The target was a Pentacotripeptide-repeat region of PRORP domain-containing protein from the Heliantheae alliance.

Target sequence: MINKSVFLTHEIMSSVIEACIAHERPNGFVLAYECGKKMGIKYEKSLYLSLIGLFIRTNSFPKIVDIVEEMIKSGIFLGVNQSALLIYKLGCAKKPVSAAKVFDFLPDNEKNTTTYTAFMAAYFASRNTSKGLQIFKEMKDVGIPVVLGTYNVLLAGLEKSGRVDEFIIGKRENR

Starting binder sequence: DDDDDFDSFDDDPEAAFSRFPRRAPRLRALIEEILNSSGGSGASEEEQMRIFERLADRLISFFERNQ

Computed backbone of the complex, before any changes:
Amino acid sequence: MINKSVFLTHEIMSSVIEACIAHERPNGFVLAYECGKKMGIKYEKSLYLSLIGLFIRTNSFPKIVDIVEEMIKSGIFLGVNQSALLIYKLGCAKKPVSAAKVFDFLPDNEKNTTTYTAFMAAYFASRNTSKGLQIFKEMKDVGIPVVLGTYNVLLAGLEKSGRVDEFIIGKRENR
Amino acid sequence: DDDDDFDSFDDDPEAAFSRFPRRAPRLRALIEEILNSSGGSGASEEEQMRIFERLADRLISFFERNQ
Repeated sequence: MINKSVFLTHEIMSSVIEACIAHERPNGFVLAYECGKKMGIKYEKSLYLSLIGLFIRTNSFPKIVDIVEEMIKSGIFLGVNQSALLIYKLGCAKKPVSAAKVFDFLPDNEKNTTTYTAFMAAYFASRNTSKGLQIFKEMKDVGIPVVLGTYNVLLAGLEKSGRVDEFIIGKRENR
Repeated sequence: DDDDDFDSFDDDPEAAFSRFPRRAPRLRALIEEILNSSGGSGASEEEQMRIFERLADRLISFFERNQ
């Protein structure tokens, strides 16, 4: 009876979680997630990634920072690629402070060329050119390798900030 | 304009970053002009990196002086 009751509750919670993801209902998902935690359900990385994806699609950005912090406290790490994607998406959503919090949560071995480049891109996407340049200088100062992808992000960010026509005209005139 | 780069949380950020030159058509055209003067499309990856680095340094200096 107890095992049956626990199994039915777990099955119901899994179904509710899947339905909330499928119907993009972040508030319903949060309630189901908190219920599952109280029942001692151990969540896997794949659920956290689905949850983060849902919160991005529904613009629930404060919840993303909270979930990332909770993942890391549980010993579950996003990894470099997912961290970079999340940091950049937060910048695109004009949430560069949230992007910075996610970057700061990363373990040191995940603060590399890819995540630094995404962090630059996040500041450029939120129209903060000065901070984007600061991140580029920081990555060079701490010895993080700069690659073509880093330069691609840098040049795109600087062109988007304006003043590129003045630079190009001045360069051609001085040739 | 940023939406095309990351449609899924499974996307590869290096692939997304490789698409960023689409957002910099004027600076990309300048880079291609420089590469063509250097002996056409035969430039090594290392030579291309040096050109990007030099251009980036000059561009950063320009933006910092004209903020």

All structures and effects were computed rather than measured, each effect being derived by comparing predicted interfaces.

## Step 1: L55P/Q67N

With L55P/Q67N in the binder, predicted binding fell sharply. L55, in helix 3, had rested against target F167, while the terminal Q67 only grazed target R163. The variant could not be placed reliably on the target, plausibly because proline disrupted the helix. The starting design remained the parent sequence.

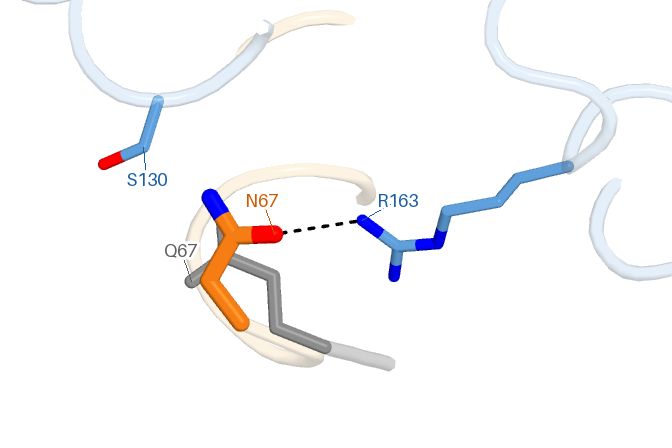
Q67N near target S130 and R163, with the old side chain in gray, the new one in orange and target residues in blue. The close-ups each come from a single predicted structure, whose polar contacts are dashed; the text follows the consensus of the predictions, so the two can differ.

## Step 2: M49R/L59V

The M49R/L59V variant was predicted to bind less tightly than the parent sequence. In helix 3, M49 had lain against target V147, L148 and Y151, a largely nonpolar patch where the charged arginine found no stable contact. V59 still reached target L158 and F167, although its smaller size may also have contributed.

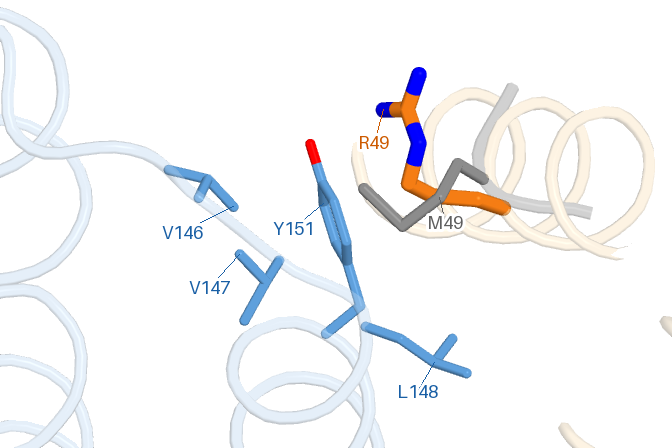
M49R beside target V146, V147, L148 and Y151.

## Step 3: D2S/F17L

Modelled binding by the D2S/F17L variant trailed that of the parent sequence. Serine removed the N-terminal loop's salt bridge to target K160. In helix 1, F17 had spanned target T117, A118, G149 and V153, whereas leucine reached only A118, suggesting that this surface needed the broader ring.

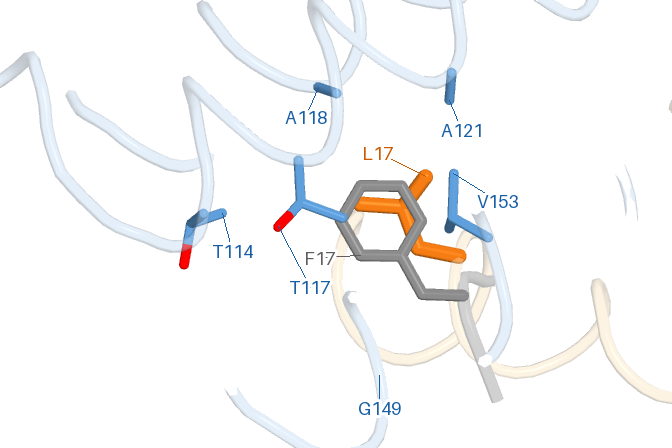
F17L among target T117, A118, G149 and V153.

## Step 4: D2K/E14Y

The D2K/E14Y variant performed worse than the parent sequence in the predictions. The salt bridge to target K160 was again lost, and position 14 in helix 1 exchanged a hydrogen bond to target T114 for contact with G149. Either polar loss could have mattered.

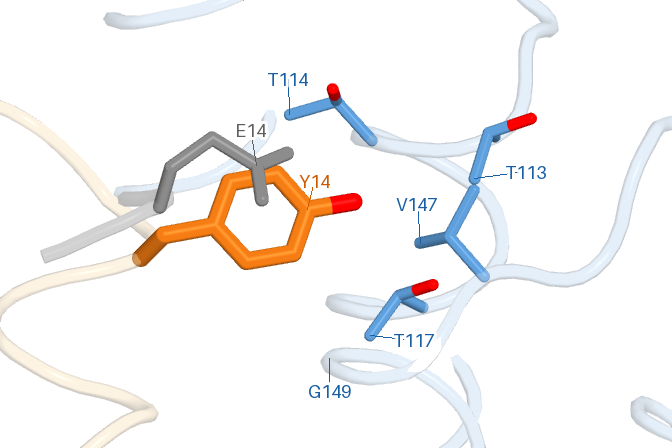
E14Y near target T114 and G149.

## Step 5: M49L/R58L

M49L/R58L was expected to leave the strength of the complex about unchanged, and was not carried forward. Both helix 3 positions kept their target partners: V147, L148 and Y151 for L49, and F167 for L58. Taken with step 2, this suggested that position 49 needed nonpolar character more than methionine itself.

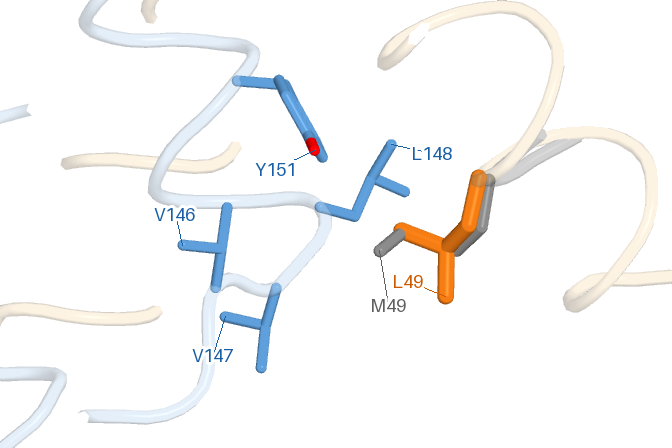
M49L beside target V147, L148 and Y151.

## Step 6: D10T/L27H

Predicted binding was reduced after D10T/L27H. Loop position 10 stayed peripheral. In helix 2, histidine kept contact with target L155 and hydrogen-bonded to E159, but lost the leucine's contact with V164. A polar ring may have suited this partly aliphatic site poorly.

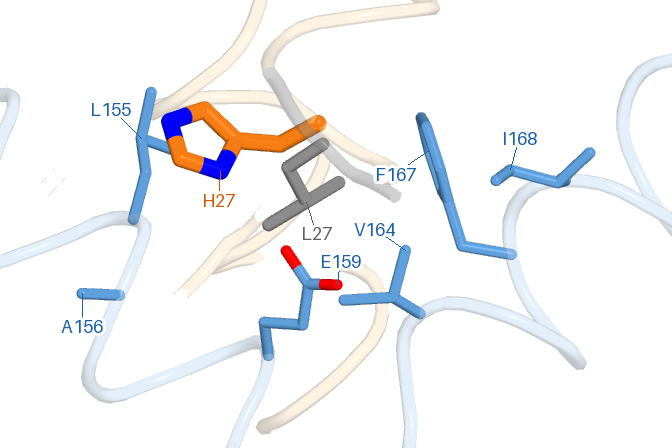
L27H among target L155, E159 and V164.

## Step 7: L27V/L59I

With L27V/L59I in place, predicted binding rose, and this variant became the parent sequence. V27 retained target L155 and V164 and the backbone hydrogen bond to E159, while I59 added target R163 to L158 and F167. Binder A24, L30 and A56 gained contacts with target A156, I168 and L155, respectively, although binder F9 and L55 lost some of theirs. The two β-branched side chains may have let the helices settle more closely, but neither mutation was tested alone.

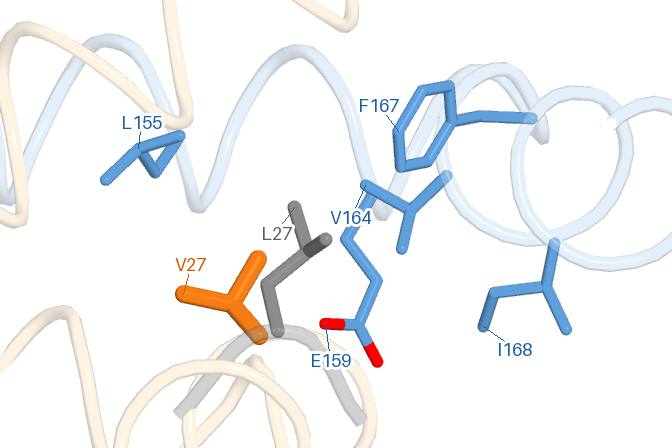
L27V among target L155, E159 and V164.

## Step 8: D4Q/S8Y

The D4Q/S8Y variant was computed to bind about as tightly as the new parent sequence, which was retained. In the N-terminal loop, D4 had only brushed target Y88 and C92, and S8 target L85. Neither replacement held a contact, so those marginal interactions probably contributed little.

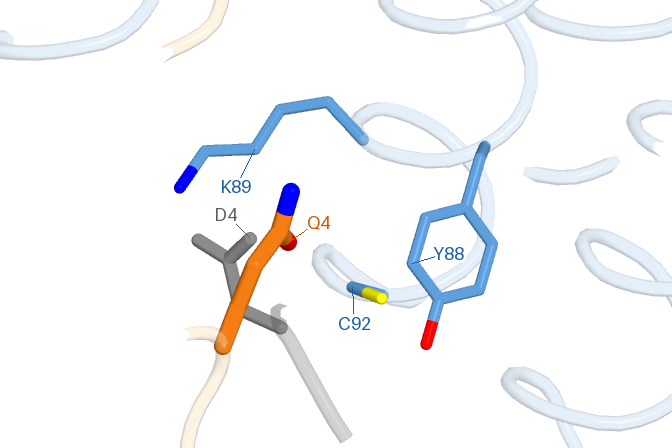
D4Q near target Y88, K89 and C92.

## Step 9: F6I/F17Y

Predicted binding by the F6I/F17Y variant fell short of that of the parent sequence. Loop residue I6 kept target L85 but lost Y88 and the backbone hydrogen bond to K89. Y17 hydrogen-bonded to the backbone of target T114 and A118, while giving up G149 and a backbone bond to N152. Burying a hydroxyl carries a desolvation cost, which the new bonds may not have repaid.

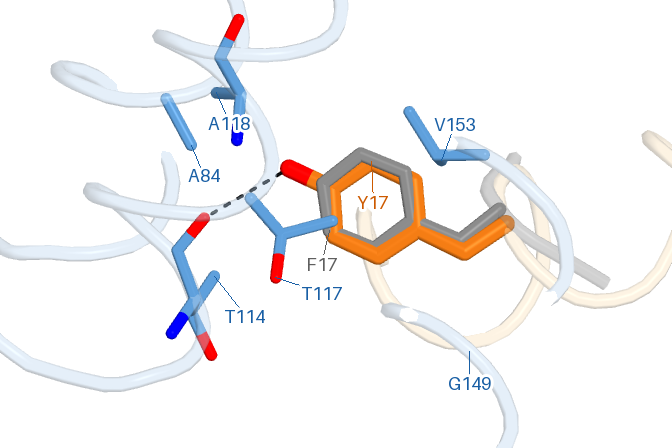
F17Y among target T114, T117, A118 and V153.

## Step 10: P25Y/A56I

The P25Y/A56I variant was predicted to perform far worse than the parent sequence, and no dependable binding arrangement emerged. A56, in helix 3, had sat against target Y151 and L155, where isoleucine may have been too bulky. P25 had scarcely met target E159, but could have helped shape the start of helix 2.

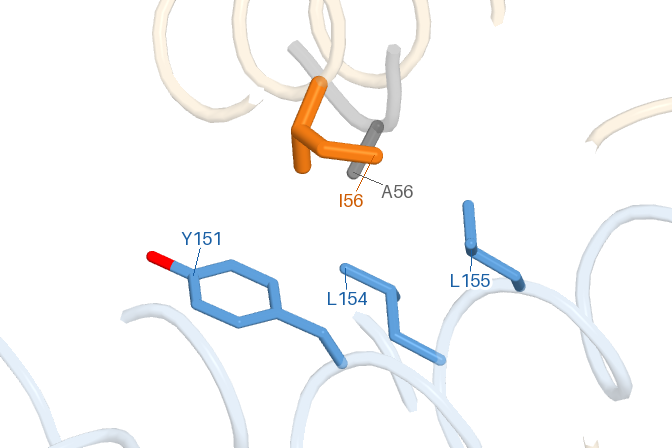
A56I beside target Y151, L154 and L155.

## Step 11: P13G/L55Q

P13G/L55Q was expected to weaken the complex greatly. P13, in helix 1, had nestled against target N81, A84, L85 and T114, and binder L55 against target L155. Neither replacement maintained a contact, and the binder shifted, with its F17 losing target A118 and V153. Both mutations removed nonpolar surface, and glycine probably also loosened helix 1.

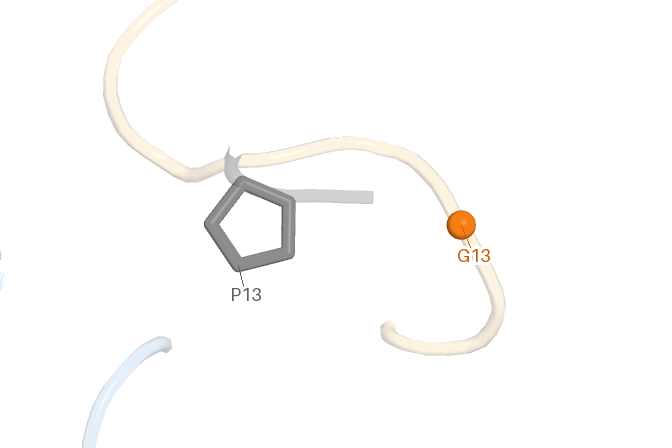
P13G, with the old binder laid onto the new pose and no target residue close enough to be drawn.

## Step 12: F6Y/D12N

Computed binding was essentially unchanged after F6Y/D12N, and the pair was not kept. Y6 lost target L85 but preserved Y88 and the backbone hydrogen bond to K89, suggesting that another aromatic ring could serve here. Loop position 12 gave up only a glancing contact with target N81.

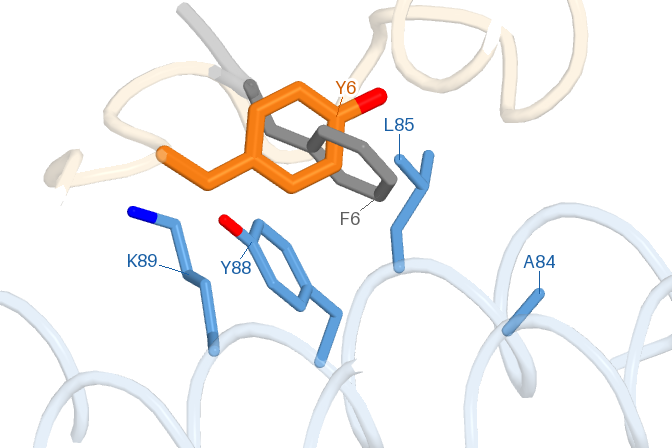
F6Y near target L85, Y88 and K89.

## Step 13: E14Y/Q48I

With E14Y/Q48I in place, modelled binding dropped steeply. Y14 lay against target T114, T117 and G149 but, as in step 4, lacked the hydrogen bond to T114. Binder F17 and F20 lost target G149 and A121, respectively, so the tyrosine may have disturbed the seating of helix 1. Position 48 in helix 3 merely skimmed target L148 before and after.

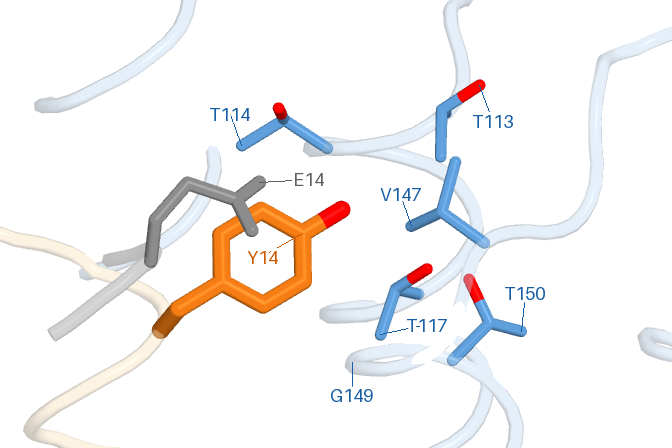
E14Y beside target T114, T117 and G149.

## Step 14: D5Y/S18Y

The D5Y/S18Y variant was predicted to bind far less tightly than the parent sequence. Both formerly peripheral positions gained partners: loop residue Y5 met target Y88 and V153, while Y18 in helix 1 met target L148 and formed a backbone hydrogen bond to N152. However, binder F20 lost target Y88, A121 and V153, suggesting that the added rings displaced a more valuable one.

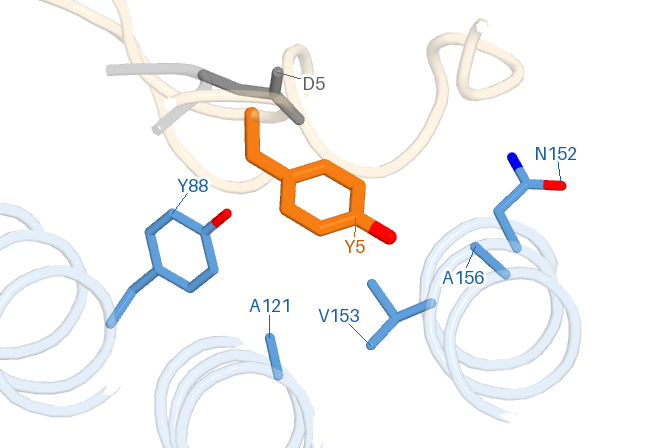
D5Y near target Y88, A121 and V153.

## Step 15: L30K/F63K

Computed binding by the L30K/F63K variant lagged far behind that of the parent sequence. K30, in helix 2, still touched target I168 but brought a positive charge close to target R175. In helix 3, F63 had leaned on target R163, which lysine hardly reached. Charge repulsion and lost aromatic packing were both plausible causes.

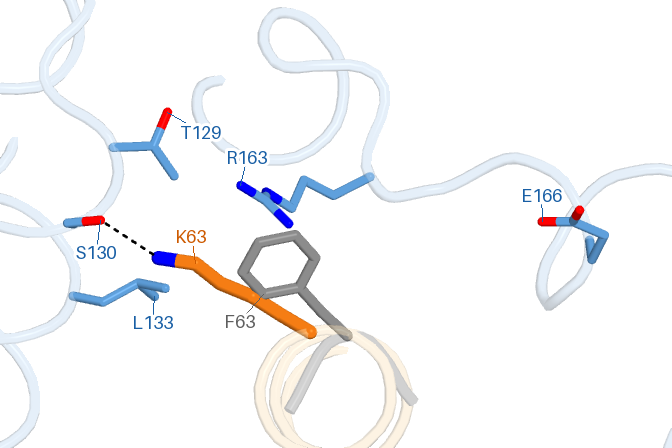
F63K near target L133, R163 and E166.

## Step 16: D11W/I59V

The D11W/I59V variant fared much worse than the parent sequence in the predictions. Loop residue D11 had only grazed target L85, whereas tryptophan covered N81, A84 and L85, perhaps crowding binder P13, which lost A84. V59 kept target L158 and F167 but no longer reached R163.

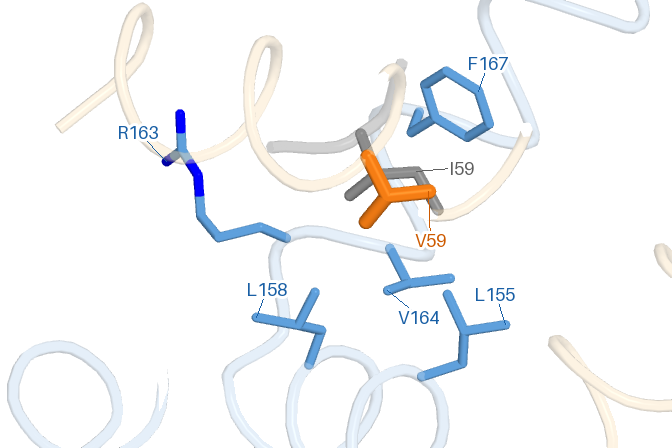
I59V among target L158, R163 and F167.

## Step 17: S8H/I59V

S8H/I59V was expected to weaken the complex substantially. H8 lost a faint contact with target L85, while V59 lost target R163 and gained L155; binder F52 and A56 both lost L155. Because position 8 had tolerated tyrosine, and every V59 variant had fared poorly, valine was the likelier cause, perhaps being too small for its site.

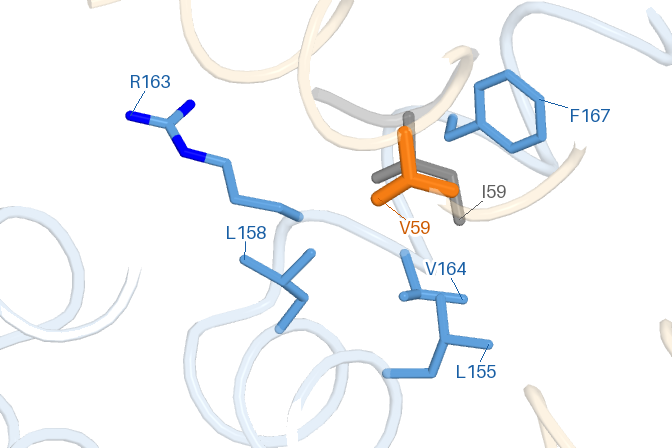
I59V among target L155, L158, R163 and F167.

## Step 18: D11M/F52A

Predicted binding improved after D11M/F52A, and both mutations were kept. M11, like the aspartate, only brushed target L85. In helix 3, A52 retained target Y151 but gave up L148 and L155, while binder F6 lost target Y88 and binder I59 lost target R163. These contacts did not explain the gain, and neither mutation could be credited alone.

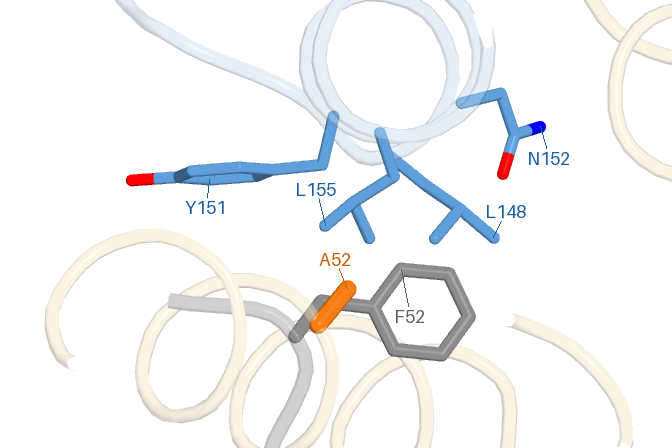
F52A beside target L148, Y151 and L155.

## What the predictions favored

The best design carried L27V/L59I and D11M/F52A, and was predicted to bind far better than the starting binder.

Final binder sequence: DDDDDFDSFDMDPEAAFSRFPRRAPRVRALIEEILNSSGGSGASEEEQMRIAERLADRIISFFERNQ

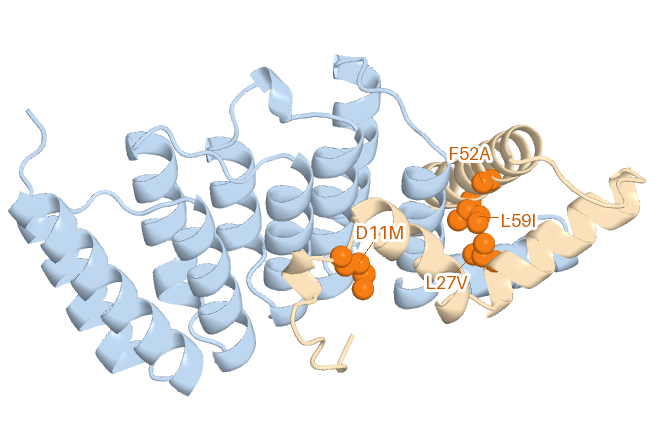
The final complex, with the target in pale blue, the binder in pale orange and side chains that differ from the start as orange spheres.

The predictions favored an extended, mostly nonpolar interface. At one end, binder F9 lay against target L49, I52 and L86, and binder P13 against target N81, A84 and T114. The phenylalanines at binder positions 17 and 20 covered the surface around target A118, A121 and V153, and glutamate appeared preferable to tyrosine at 14. In helix 2, R26 formed a salt bridge with target D165, while aliphatic residues at 27 and 30 met target L155, V164 and I168.

Along helix 3, the favored designs had methionine or leucine at 49, alanine at 52 and 56, leucine at 55 and isoleucine at 59, with I60, F62 and F63 extending the nonpolar face. Since mutations came in pairs and some positions were never varied, these preferences remained inferences.

The predictions argued against proline within helix 3, glycine at 13, added bulk at 56, valine at 59, histidine at 27 and positive charge at 30, 49 or 63. They also disfavored variants with new aromatic rings at 5, 11, 14 or 18, which gained contacts of their own while established ones were lost.